The target is cytochrome c oxidase assembly factor 6.

Target sequence: MGLLSSLGLSSPAPAPPKTTAPDRTTRAKCWESRDLFFTCLDNNQILDSIKDANLAGKKCGSQLKAFERDCASSWVEYFKKRRVQEHKKAQLLAQMEAEGGQQLTAISSEPVSK

Starting minibinder sequence: GNKFKYFLKKIKKYLKENPSKKAQIMLEFIEEMAEPVEKAESEEEEEEMAEMFIDQMKEDLKQ

Here is the predicted structure of the unmutated complex.
């Protein structure tokens, strides 16, 4: 009796919680754990927790475990990539603004700024 | 889903037809972020991620 039931025919092990649409409290917890993990990364000067996964795990392992526990794995991957891409976007935009402004200002100064 | 892929195709075409440094930055962001959205574990998760991504794109286009 129990043997057939425990063979997983009636007990789909890891998937069922996924059908529970996250309420606002569950989503808020995921985002809170995400923010704590990213704050830990900031405090340790780690930008890319995917490339530097070993370091992120060593410095921020408890926050990472909470993040992975509170969010679906697809959300964890999304937020990790988004953090890196948002930082890259911000740097590129800032670089464009600095070069454009500097170029305009330097035009009149003929120091032949090379 | 297919709606997300169709939206991406349209916005990439628009950015390639209107080249600028900003368009290049947006194209690179799109290329990197489309894959995680498509890897969502459920249709509900994909829809939420896609909505967040679309909202980000609209914000970026406002200039």
């Amino acid at each position: 009796m129990g043997l057939l039931s425990s063979l997983g025919l009636s007990s789909p092990a890891p998937a069922p919680p996924k059908t529970t649409a996250p309420d606002r409290t569950t989503r808020a917890k995921c985002w809170e754990s995400r923010d704590l993990f990213f704050t830990c990364l900031d405090n340790n000067q780690i930008l890319d927790s995917i490339k530097d996964a070993n370091l992120a795990g060593k410095k921020c392992g408890s926050q990472l475990k909470a993040f992975e526990r509170d969010c679906a794995s697809s959300w964890v991957e999304y937020f990790k990539k988004r953090r890196v891409q948002e930082h890259k976007k911000a740097q590129l935009l800032a670089q464009m603004e600095a070069e454009g402004g500097q170029q305009l200002t330097a035009i009149s100064s003929e120091p032949v700024s090379k | 889903g297919n709606k997300f892929k169709y939206f991406l195709k349209k916005i990439k075409k628009y950015l390639k037809e209107n080249p600028s440094k900003k368009a290049q930055i947006m194209l690179e962001f799109i290329e990197e972020m489309a894959e995680p959205v498509e890897k969502a574990e459920s249709e509900e998760e994909e829809e939420e991620m896609a909505e967040m991504f679309i909202d980000q794109m609209k914000e970026d286009l406002k200039q």

All structures and effects on binding here are computed, reflecting how a structure prediction model judges the interface, and none is measured.

The first candidate is M33Y. In the binder's second helix, M33 nestles against the target's Y78, K81, R82 and Q85. The edit underperforms in silico, and the model cannot place the binder with confidence. A flexible methionine can probably mold itself to these side chains in a way that a rigid aromatic ring cannot.

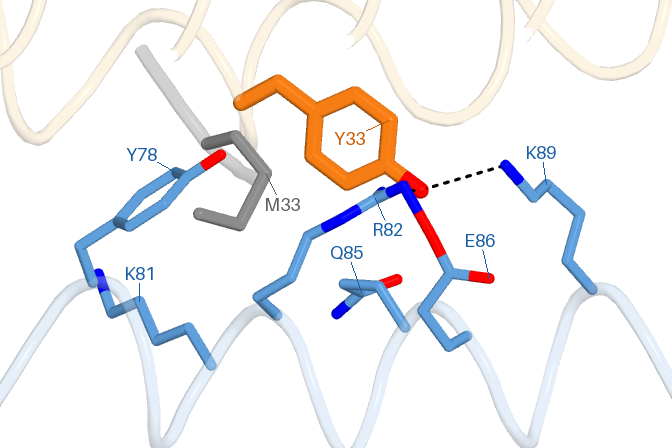
M33Y near the target's Y78, K81, R82 and Q85, with the old side chain in gray, the new one in orange and target residues in blue. Dashes in these pictures mark polar contacts in a single prediction; only those that persist from model to model count as bonds in the text.

E48D shortens an acidic residue in the binder's third helix, where E48 forms a salt bridge with the target's R27 and leans on W75. Computed binding stays about level, so the edit is not kept. Aspartate preserves the bridge and touches both residues, suggesting that either length serves here.

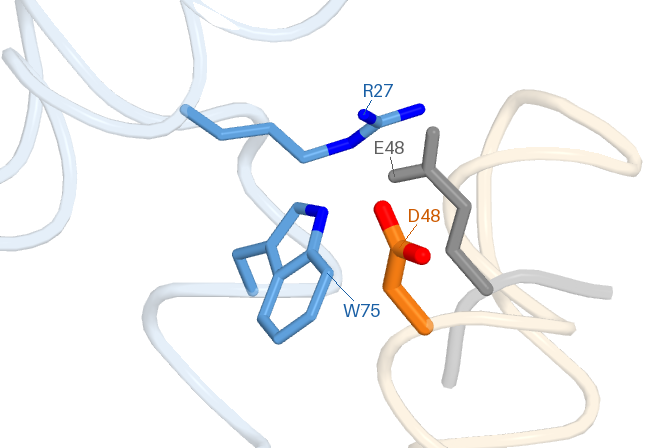
E48D with the target's R27 and W75.

F29Y adds a hydroxyl to a second-helix ring that lies against the target's Q85 and E86. This candidate outperforms the parent sequence in silico and takes its place. Y29 retains that packing, reaches the target's K89 and hydrogen-bonds to E86. Tyrosine seems suited to a surface that offers both aliphatic stems for the ring and a polar partner for the hydroxyl.

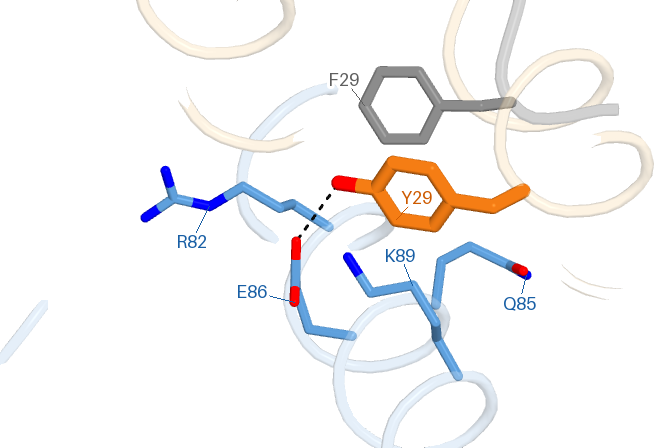
F29Y among the target's R82, Q85, E86 and K89.

Next comes M49A, at a third-helix methionine that contacts the target's S74, W75 and Y78. Computed binding goes down sharply, and no reliable arrangement of the complex emerges. Alanine is probably too small to cover the aromatic patch as methionine does.

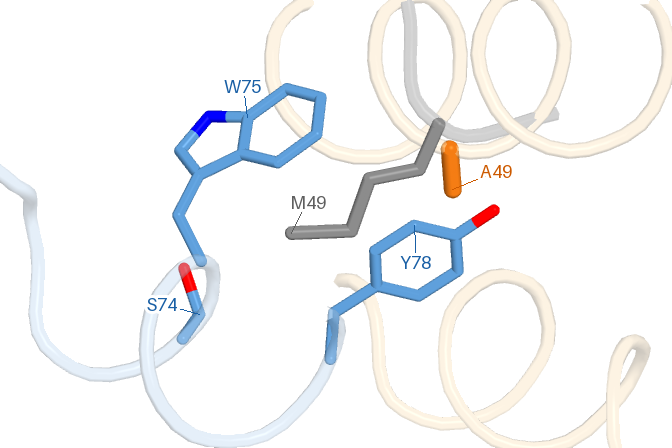
M49A laid onto the parent's pose, with the target's S74, W75 and Y78.

L61I alters a residue near the end of the binder's third helix that has no lasting contact with the target. Predicted binding is essentially unchanged, and L61 stays. Isoleucine finds no steady partner either, as might be expected of a conservative swap outside the interface.

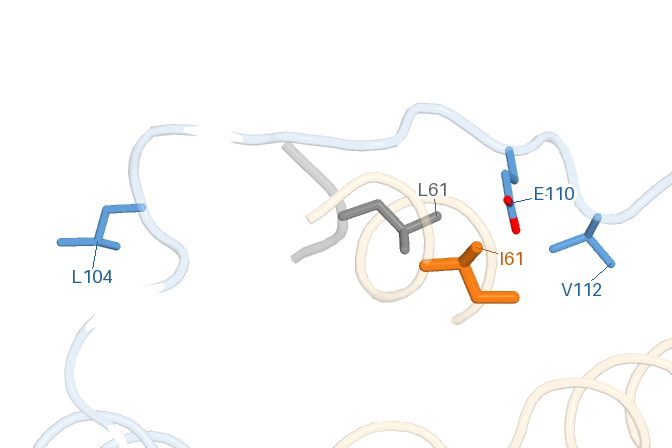
L61I, shown with the target's L104, E110 and V112.

M33G removes the binder side chain that sits among the target's Y78, K81, R82 and Q85. By the model, this candidate is far less likely to bind, and its placement is uncertain. Glycine gives up the packing and may also loosen the helix. Together with M33Y, it suggests that the site needs filling with a side chain of the right shape.

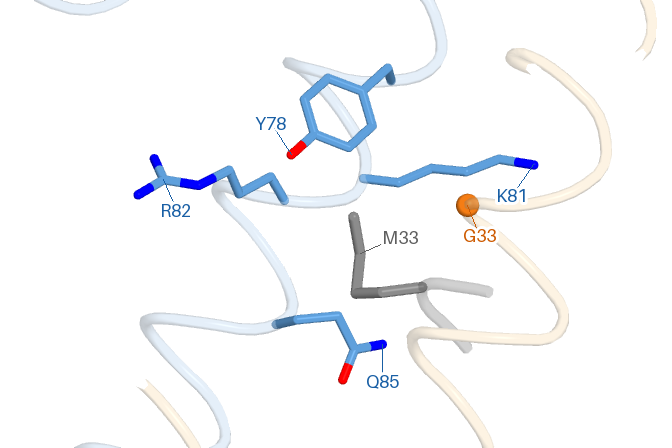
M33G beside the target's Y78, K81, R82 and Q85.

E45V replaces a glutamate early in the binder's third helix that hydrogen-bonds to the target's S74. Computed binding goes up, and the edit joins F29Y in the parent sequence. V45 rests on the target's W75, while the binder's loop residue E41 gains packing against A72 and S73. Nonpolar contact with the tryptophan appears to be worth more than the lost hydrogen bond.

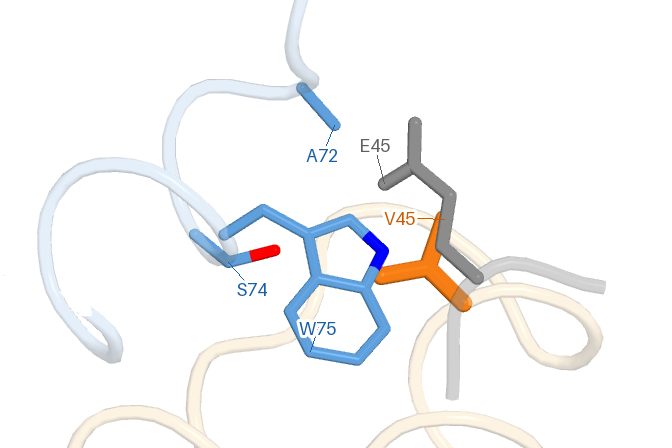
E45V near the target's A72, S74 and W75.

S20L/E32S/M52E spans three parts of the binder. S20, in a loop, has no regular target partner, E32 in the second helix touches the target's Q85, and M52 in the third packs against W31, W75, Y78 and F79. The candidate performs about as well as the parent sequence in silico and is set aside.

In a shifted pose, L20 still has no partner, S32 keeps Q85 and adds a backbone hydrogen bond to the target's K81, and E52 touches W75 and forms a salt bridge with R82. The binder's I25 gains the target's M96, but E41 loses S73 and V45 loses W75. Gains and losses may cancel, though the edits cannot be judged separately.

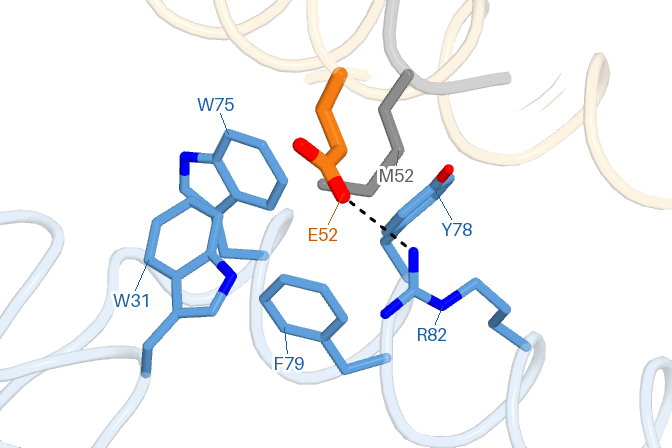
M52E with the target's W31, W75, Y78, F79 and R82.

V45I/M52Q/D60E lies entirely in the binder's third helix. V45 touches the target's W75, M52 contacts W31, W75, Y78 and F79, and D60 packs against K89 and pairs with its charge. The combination is predicted to strengthen binding greatly, and all three edits pass into the parent sequence.

I45 stays on W75, Q52 retains only W31, and E60 keeps the K89 salt bridge despite approaching the target's like-charged E86. The binder's E32 gains a salt bridge and a backbone hydrogen bond to K81, and its E41 packs on S74 in place of A72 and S73. Fuller coverage of W75 or the new links to K81 could contribute, but no single edit can take the credit.

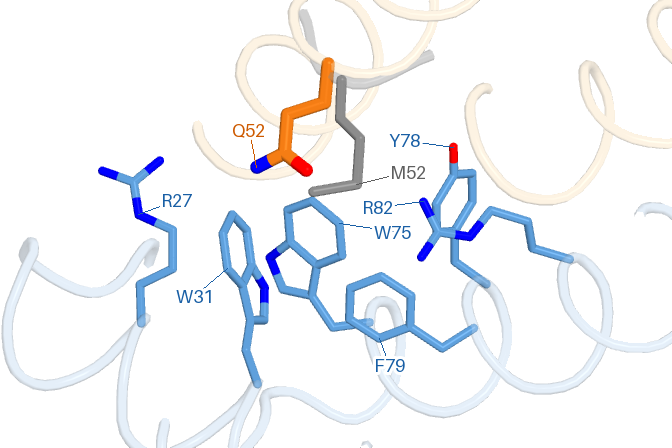
M52Q among the target's R27, W31, W75, Y78, F79 and R82.

E28Y/E32Q/E44Q removes three negative charges from the binder. E28 only grazes the target's K88 and L92, E32 is linked to K81 and touches Q85, and E44 has no stable contact. Computed binding hardly moves, and the parent sequence stands. The pose shifts, with Y28 brushing Q85 and K88 and Q44 still unengaged. Q32 loses the salt bridge but keeps the backbone hydrogen bond and the packing, so its charge may be dispensable, at least in this combination.

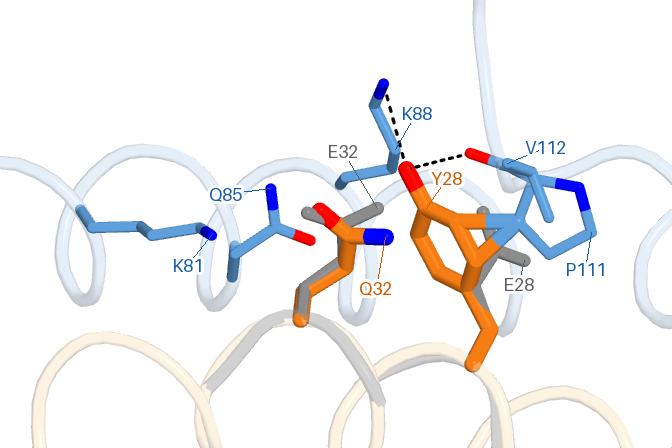
E32Q and E28Y near the target's K81, Q85 and K88, with the old binder laid onto the new pose.

P36I replaces a proline in the binder's second helix that sits against the target's Y78 and K81. The candidate is less likely to bind, by the model. I36 touches only K81, and the binder moves: its I45 gains S74 and Y78, but its E32 and M33 lose their hold on K81. Proline's compact ring, or the local backbone shape it imposes, may keep this stretch seated.

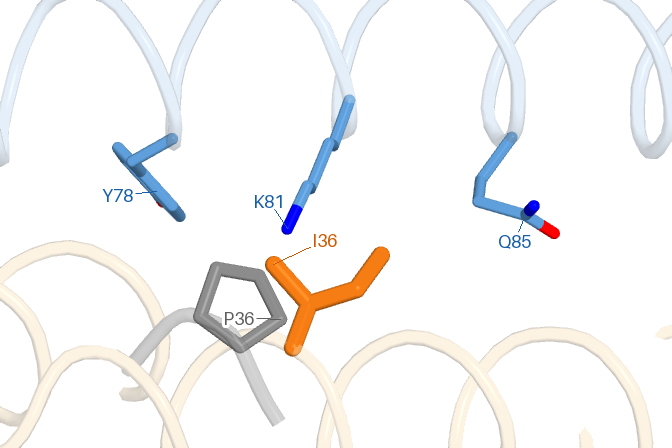
P36I beside the target's Y78, K81 and Q85.

Q56E puts a charge on a third-helix glutamine that hydrogen-bonds to the target's E86. This is predicted to weaken binding substantially. E56 pairs with the target's R82 instead, and in the altered pose the binder loses Y29's packing on K89 and the backbone hydrogen bonds from E32 to K81 and E41 to S74. Glutamate cannot donate a hydrogen bond as the amide does and likely repels E86, a cost the new salt bridge apparently fails to repay.

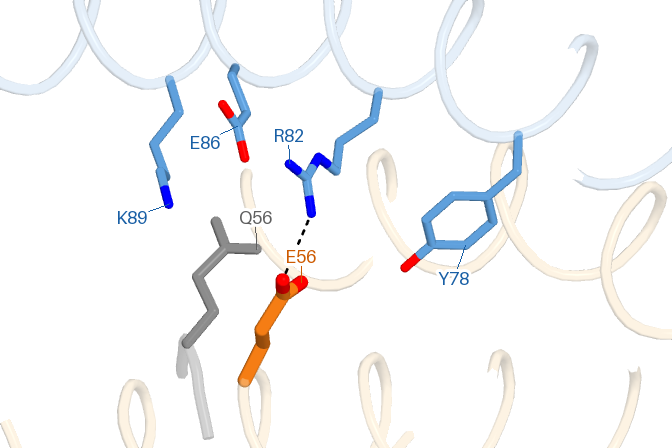
Q56E with the target's Y78, R82, E86 and K89.

M49A returns in the current parent sequence, where M49 still covers the target's S74, W75 and Y78. It again underperforms by a wide margin in silico. A49 touches W75 and Y78 in a rearranged complex, with the binder's A40 reaching W75 and its E43 bonding to S74. However, the binder's E32 and E35 lose links to K81, and E41 loses a hydrogen bond to S73. The binder may be moving to fill the space methionine leaves.

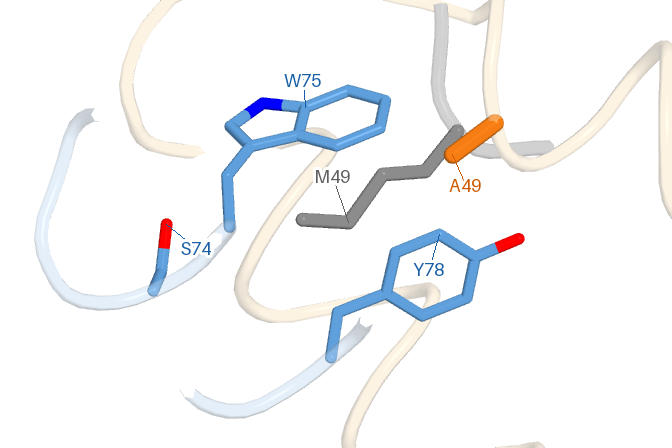
M49A against the target's S74, W75 and Y78.

A40I enlarges a binder loop residue that only skims the target's S74. Computed binding falls steeply. I40 does pack against S74, W75 and Y78, and the binder's E46 gains a salt bridge with R27, but the pose changes and the same links from E32, E35 and E41 disappear. The added bulk probably wedges the binder out of its earlier fit.

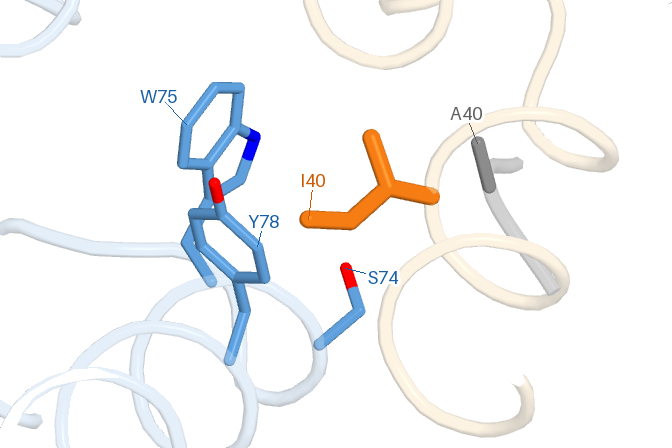
A40I next to the target's S74, W75 and Y78.

I11R changes a first-helix binder residue that has no consistent target contact. The model finds this candidate much less likely to bind. The pose shifts, yet R11 has no steady partner either, so contacts do not explain the result. A charge replacing a hydrophobic side chain might disturb the binder's own core.

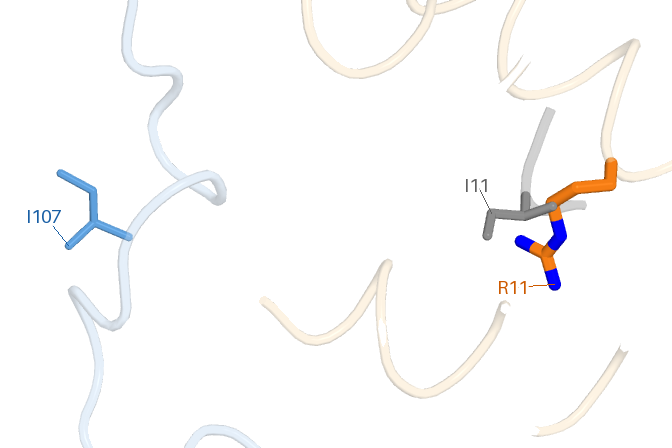
I11R, shown with the target's I107.

K3W affects the start of the binder's first helix, where K3 makes no sustained contact with the target. Predicted binding drops markedly. W3 is likewise unengaged and the binder shifts position, for no reason evident in the contacts.

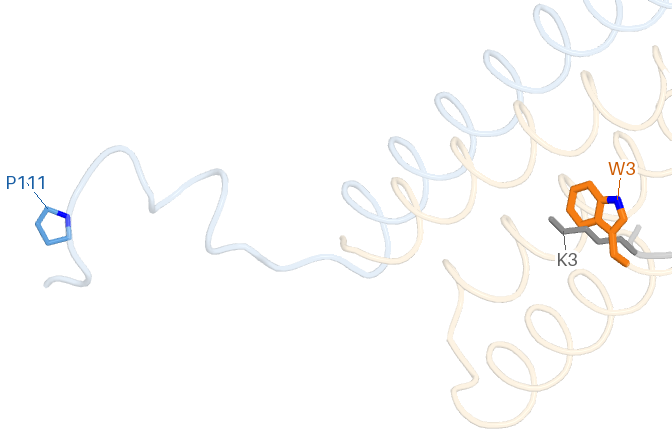
K3W, shown with the target's P111.

The best design overall comes from the V45I/M52Q/D60E candidate. Relative to the start it carries F29Y/E45I/M52Q/D60E, with far stronger predicted binding and a confidently modelled interface.

Final sequence: GNKFKYFLKKIKKYLKENPSKKAQIMLEYIEEMAEPVEKAESEEIEEEMAEQFIDQMKEELKQ

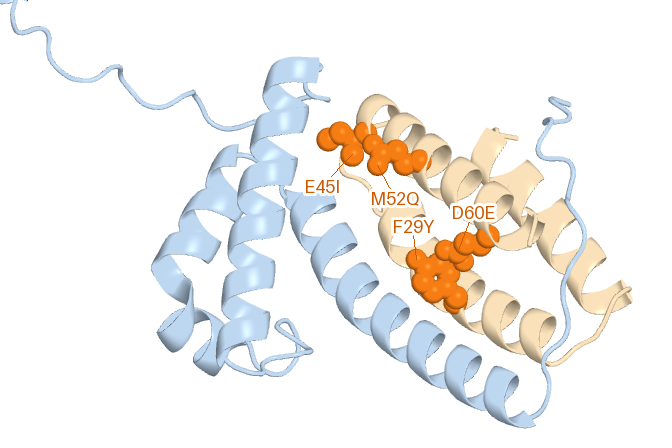
The whole final complex, with the target in pale blue, the binder in pale orange and side chains that differ from the start as orange spheres.

The predictions favor a binder whose second and third helices fit closely around the target's W75 and Y78 and continue along its helix toward M96. The nonpolar center calls for methionine at binder positions 33 and 49, proline at 36, and a branched hydrophobic residue at 45 against W75. The binder's V37 and I25 extend the packing in the model, though neither is varied.

Around that center, the target's E86 appears to want hydrogen-bond donors, supplied by the binder's Y29 and Q56. Acidic binder residues 32 and 35 face K81, E60 faces K89, and E41 hydrogen-bonds to S73 and S74. Positions 48 and 61 tolerate conservative swaps, while Q52 and E60 are supported only as part of a combination.

The predictions argue against shrinking either central methionine, putting tyrosine at 33, adding bulk at 40 or placing a negative charge at 56. They also counsel against drastic edits at 3 and 11 in the first helix, even though those positions make no steady contact with the target.